The target, a YopX protein domain-containing protein from Helcococcus kunzii: MKKGKEIKEIALMIGTQGDGFTDNIVKFDGEKVFRTSDNFMQHMYDEGELKLDKKKFLKEFNKINVEEWDDSYVVFNRIYGYSWELNVFYENGDKLIKKGSNDYPENMSDLLHLLEVEFVVDRLDQNQED

The starting binder, an 88-residue minibinder: PSVYELVERALRGDEEALRELERILRARGAGDSRALEEVIRIAYELLERALRAYEASGGRSPPAEAAADALWEVLIELYGERMRRRSQ

Modelled complex:
Amino acid sequence: MKKGKEIKEIALMIGTQGDGFTDNIVKFDGEKVFRTSDNFMQHMYDEGELKLDKKKFLKEFNKINVEEWDDSYVVFNRIYGYSWELNVFYENGDKLIKKGSNDYPENMSDLLHLLEVEFVVDRLDQNQED
Amino acid sequence: PSVYELVERALRGDEEALRELERILRARGAGDSRALEEVIRIAYELLERALRAYEASGGRSPPAEAAADALWEVLIELYGERMRRRSQ
Repeated sequence: MKKGKEIKEIALMIGTQGDGFTDNIVKFDGEKVFRTSDNFMQHMYDEGELKLDKKKFLKEFNKINVEEWDDSYVVFNRIYGYSWELNVFYENGDKLIKKGSNDYPENMSDLLHLLEVEFVVDRLDQNQED
Repeated sequence: PSVYELVERALRGDEEALRELERILRARGAGDSRALEEVIRIAYELLERALRAYEASGGRSPPAEAAADALWEVLIELYGERMRRRSQ
């Protein structure tokens, strides 16, 4: 862990052909953690403070260890497939990009839960029970 | 021809119209942030048209499926670019 590479923003774009993309953006203000969620196609916008403070949020985020994910996860085209892109922006101007279509790392659900991405998570859980 | 005329031709099986539509949307997406956001909105509208045509066929229209897939790929590219520009 290096102190000079502090996370400024975490952005997860995730969506399906049927529902479009939701932009989930997490920013910090002091020790508070704020999230916006915006889906242009569904005319949905939500904004709020997450339950975790910054220290706890980053502790959980670091456990996910997204730096060790492959850069890309792809299973070829399916009608009504899904796609996602994760961008981590650092205060020093660096960024980390991970993305996928119809495939994802085993611990993607941990990220979705941490970011409180309720719309997509509910669908994934329901589809798995079928 | 407008992007709306091109998608209608693509939905009828005109593959050259679909390729031209993709080219136009990608070219518009290379513009400034306002142009990028505008073309994302247009591409969503066109995707909705393609998906409706696909559903109306009972999932049995190869041209509608091809159009929806191509438009989705364009949207993935445009949204990725929008997200990457956020830090610049």

The site is largely a surface of target strands, including M13, F21, D23, S83 and E85, with loop residues Q17, I79 and Y80 and helix residues F40 and M41 alongside. The binder meets it with its third and fourth helices. All structures and binding effects here are model predictions, and experiments might show something different. Each round alters the best design so far, called the parent.

Round 1 makes the change G80→S in the fourth helix, where the glycine only grazes the target's M13 and E85. Predicted affinity rises, and S80 is kept. The serine hydrogen bonds to target E85, while the binder's D69 and the backbone of its A68 gain hydrogen bonds to target Q17. The new hydroxyl probably helps, and serine may also steady the helix better than flexible glycine.

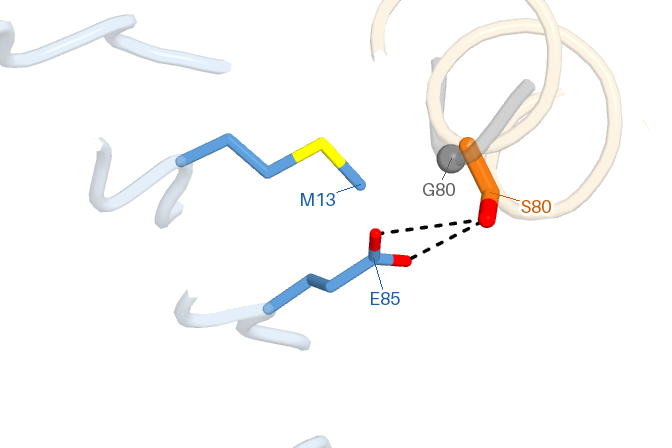
G80→S beside target M13 and E85, with the old side chain gray, the new one orange and target residues blue. These views use one predicted model apiece and draw its polar contacts as dashes; only those that persist from model to model count as bonds in the text.

Round 2 tries L51→K in the third helix, replacing a leucine that rests against target I79 and Y80. The modelled interaction gets weaker, so the leucine stays. Lysine merely brushes target Q17 and G18, and both hydrogen bonds to Q17 gained in round 1 disappear. A charged tip likely suits this greasy loop patch poorly.

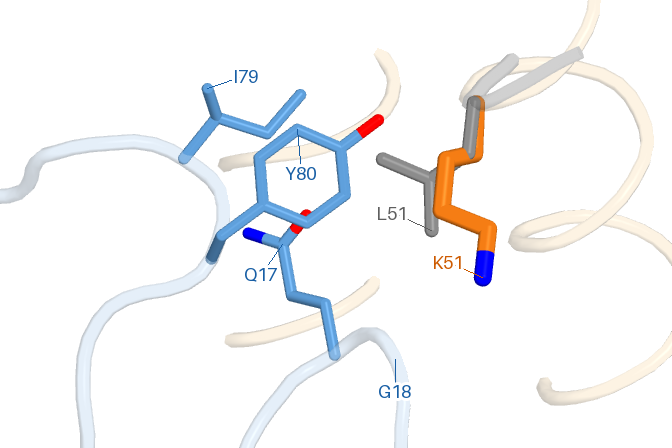
L51→K with target Q17, G18, I79 and Y80.

Round 3 combines W72→Y and I76→K in the fourth helix. The tryptophan lies across target G15, T16, Q17, F21 and S83, and the isoleucine shares F21 and S83. Predicted affinity falls sharply, and the pair is dropped. The model cannot place this binder reliably. Shrinking a broad ring and putting a charge beside target F21 could each hurt, but their effects cannot be separated here.

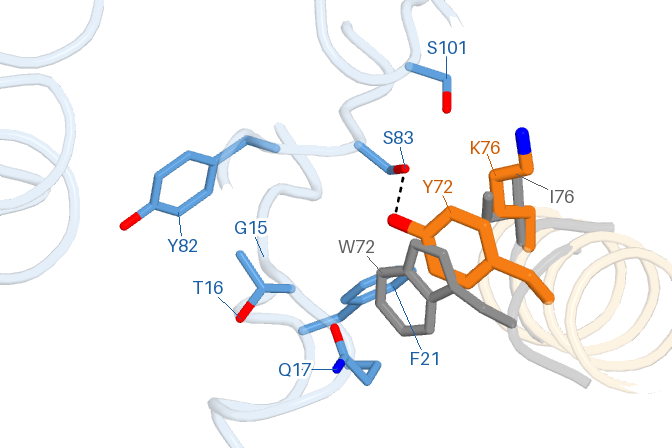
W72→Y and I76→K with target residues including Q17, F21 and S83.

In round 4 the change is E55→I, at a third-helix glutamate that leans on target Y80 and hydrogen bonds to it. The variant is less likely to bind, by the model, and is set aside. Isoleucine finds no lasting contact, and binder L51 also loses Y80. Its inability to accept a hydrogen bond is a plausible cause.

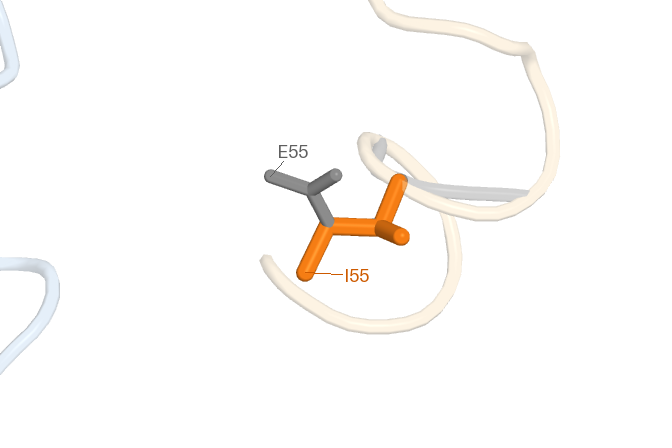
E55→I, with the old binder overlaid on the new pose and no target residue near enough to draw.

Round 5 pairs E55→Y, at that same partner of target Y80, with R82→K, at a fourth-helix arginine that forms a salt bridge with target D23. Predicted affinity is much lower, and the parent stands. No dependable pose emerges. Two polar links may be disturbed at once, so neither change can be blamed alone.

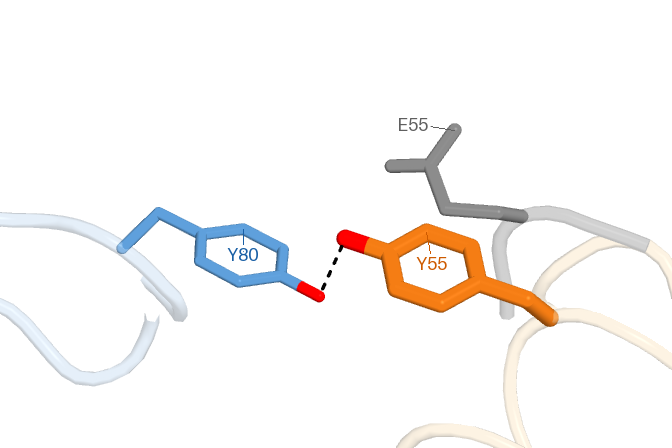
E55→Y with target Y80.

Round 6 tests L51→P, again at the leucine against target I79 and Y80. This is predicted to diminish binding greatly, and L51 remains. The binder's placement becomes uncertain. Like lysine, proline gives up leucine's nonpolar reach, and because it lacks a backbone NH it probably distorts the helix too.

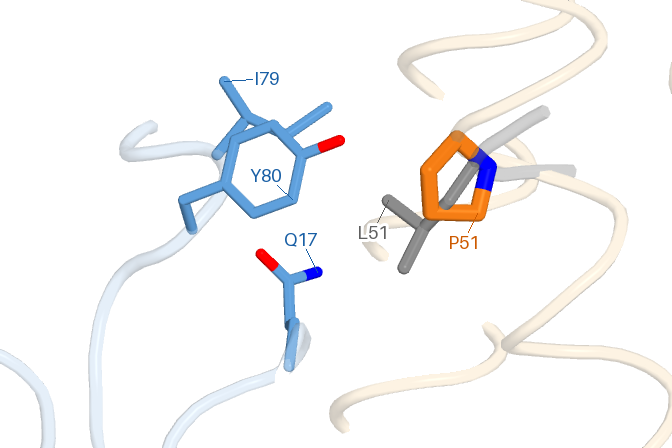
L51→P, overlaid on the earlier design's pose, with target Q17, I79 and Y80.

Round 7 makes L75→R in the fourth helix, where the leucine only skims target F21. The modelled interaction gets far weaker, and the change is discarded. There is no trustworthy pose to inspect, but a long, charged side chain may be hard to fit beside the target's aromatic ring.

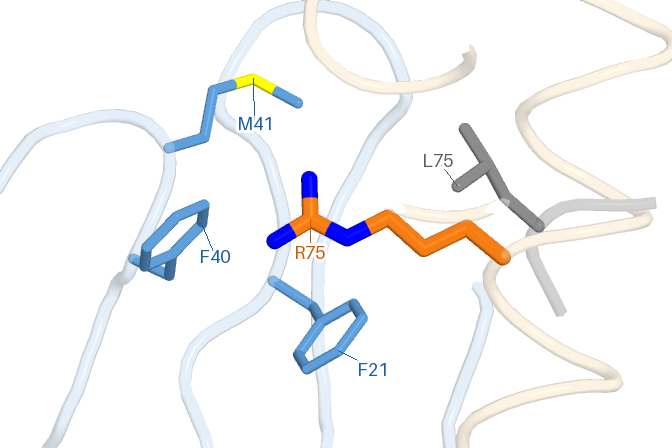
L75→R with target F21, F40 and M41.

Round 8 brings E55→V, replacing the glutamate that hydrogen bonds to target Y80. Predicted affinity falls, so E55 is retained. Valine, like isoleucine, makes no consistent contact, and binder E65 again loses target I79. Both results suggest that this position needs the length and polar tip to reach the tyrosine.

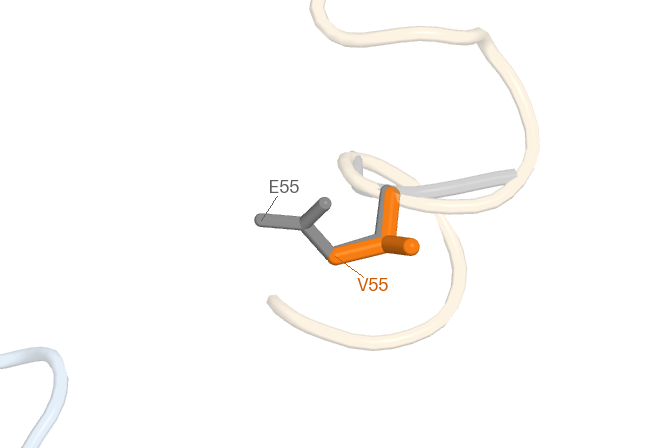
E55→V, with the old binder overlaid on the new pose and no target residue close enough to show.

Round 9 tries I76→F, at the isoleucine touching target F21 and S83. Predicted affinity is much higher, and F76 joins the parent. The ring keeps both contacts and extends to target M13 and W84, while binder W72 gains a hydrogen bond to target S83. A broad, flat side chain seems to cover this stretch of strands more fully than isoleucine can.

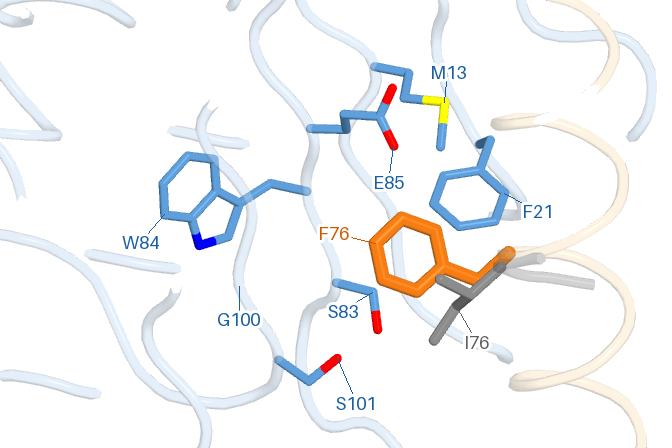
I76→F with target residues including M13, F21, S83 and W84.

Round 10 changes R41→Q in the third helix, where the arginine lies against target F40. Predicted affinity is about the same, and the parent keeps R41. Glutamine touches F40 too, which suggests that this contact does not depend on a positive charge.

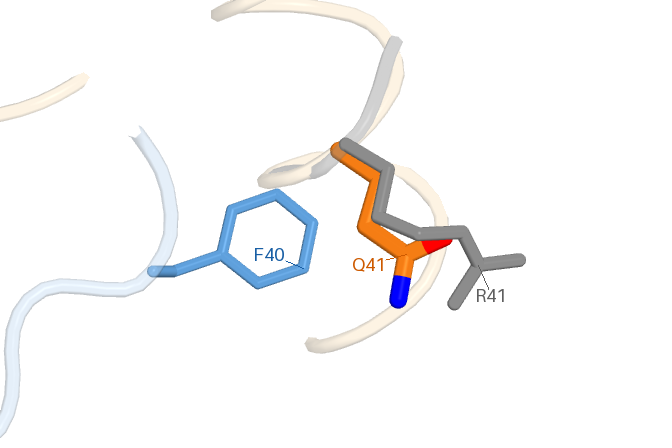
R41→Q with target F40.

Round 11 combines V39→A in the third helix with D69→N in the fourth. The valine has no regular contact with the target, and the aspartate hydrogen bonds to target Q17. The pair is predicted to boost binding, and both changes carry forward. A39 still stays clear of the target, whereas N69 keeps the hydrogen bond and adds contact with target N77. A neutral amide may suit these polar loops, but the alanine could contribute through the binder's own packing, and neither is tested alone.

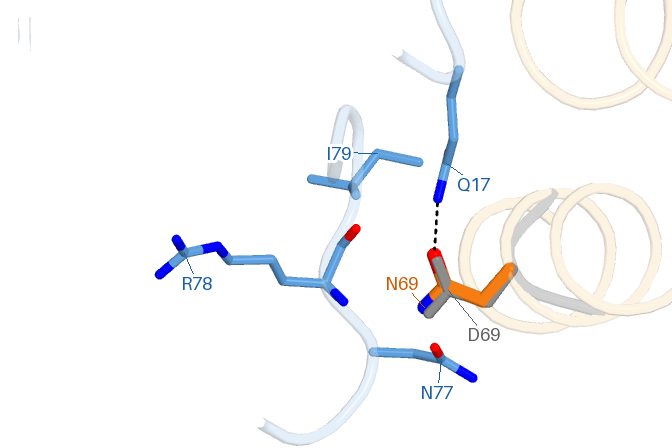
D69→N with target Q17, N77, R78 and I79.

Round 12 makes L75→F, at the leucine that lightly touches target F21. Predicted affinity drops steeply, and the leucine stays. The new ring does settle against target F21 and F40, but binder R41 loses F40, and binder Y44 loses both its contact with target G20 and its hydrogen bond to the F21 backbone. Taken with the arginine result, this suggests that position 75 has little spare room, and that new contacts here come at the expense of more useful ones.

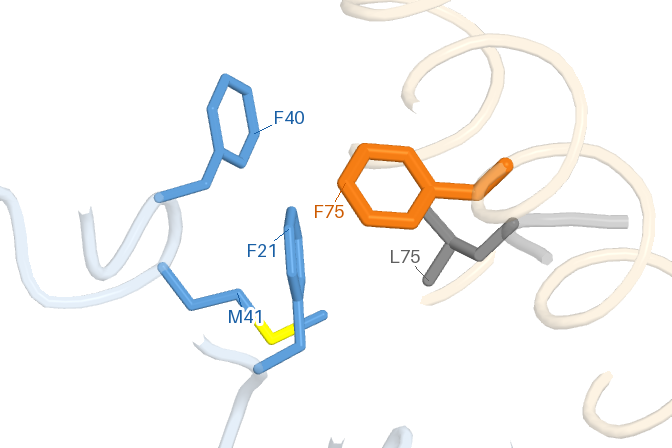
L75→F with target F21, F40 and M41.

Round 13 tests R86→K near the end of the fourth helix. The arginine forms a salt bridge with target E9 and touches I25, but also sits near the target's positively charged K27. The modelled interaction is essentially unchanged, so R86 remains. Lysine loses the bridge and only grazes I25. The bridge may be worth little, perhaps because the nearby like charge offsets it.

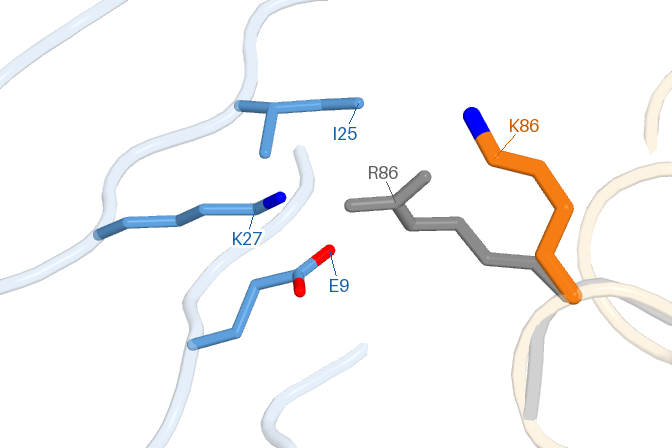
R86→K with target E9, I25 and K27.

In round 14 the change is E73→T, at a fourth-helix glutamate that just reaches target N77. Predicted affinity holds level, and the change is not adopted. Threonine has no stable contact with the target, and so faint an original contact probably leaves little to lose.

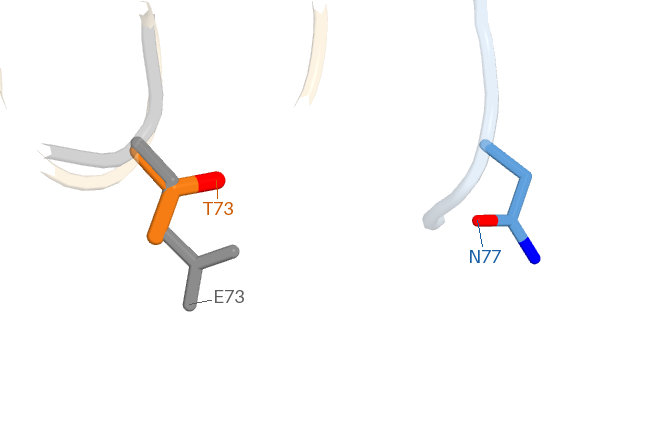
E73→T with target N77.

Round 15 tries F76→K, replacing the ring that now spans target M13, F21, S83, W84 and E85. Predicted affinity is lower, and F76 is retained. Lysine still touches target F21 and S83 and adds a hydrogen bond to S101, but lets go of the rest. That bond apparently cannot repay the lost coverage, which fits the advantage of phenylalanine over isoleucine.

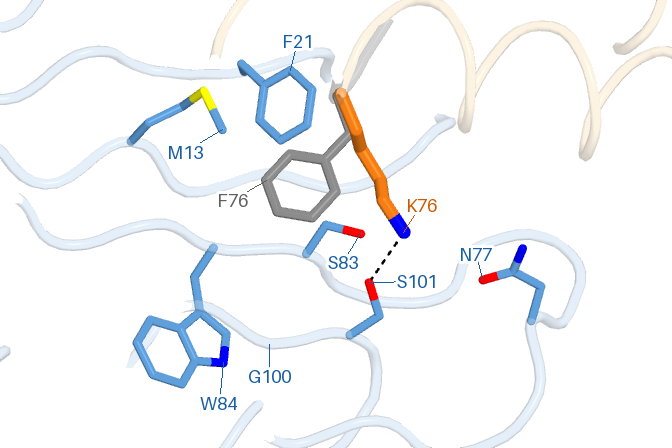
F76→K with target residues including M13, F21, S83, W84 and S101.

Round 16 makes A68→Q in the fourth helix, where the alanine sits lightly against target Q17 and I79. The model rates this variant less likely to bind, and A68 stays. Glutamine only brushes target Q17 and Y80. Meanwhile binder L47 loses Q17, binder Y54 loses Y80, and binder E55 no longer hydrogen bonds to Y80. The longer side chain probably crowds the loops and unsettles their contacts with the third helix.

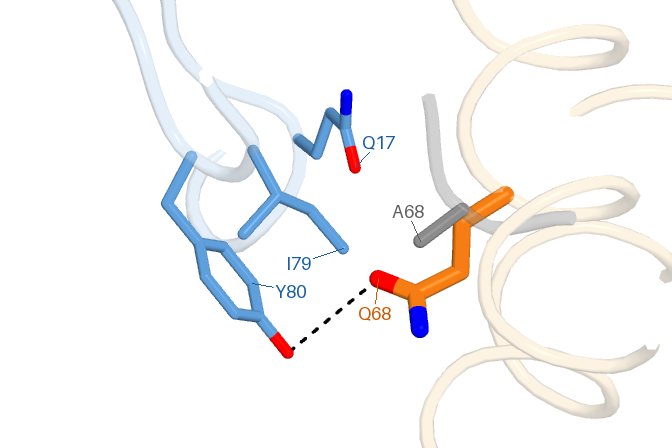
A68→Q with target Q17, I79 and Y80.

The best design overall comes from round 11 and carries V39→A, D69→N, I76→F and G80→S. Its predicted affinity is far higher than that of the starting binder, and the model is confident of its interface.

Its sequence: PSVYELVERALRGDEEALRELERILRARGAGDSRALEEAIRIAYELLERALRAYEASGGRSPPAEAAANALWEVLFELYSERMRRRSQ

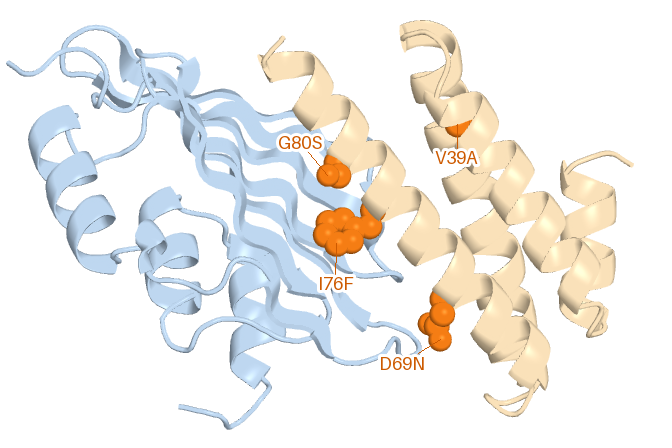
The whole final complex, with the target pale blue, the binder pale orange and side chains that differ from the start as orange spheres.

For this target, the predictions favor an aromatic core around its F21. Binder F76 has the clearest support, outperforming both isoleucine and lysine. Binder W72, Y44 and Y79 complete the cluster, though none is changed on its own. At the target's loops, the model prefers nonpolar leucine at binder position 51 and a glutamate at 55 that can hydrogen bond to target Y80.

Polar partners surround that core. Binder S80 is favored over glycine opposite target E85, and binder N69, supported only together with A39, meets target Q17. Binder R82 pairs with target D23, but its individual worth is untested. Binder positions 41, 73 and 86 each tolerate the one alternative tried.

The predictions argue against lysine at binder positions 51 and 76, proline at 51, and branched nonpolar residues at 55. They also argue against enlarging binder A68 or L75, which make only faint contact with the target yet appear to leave the room that their neighbors need.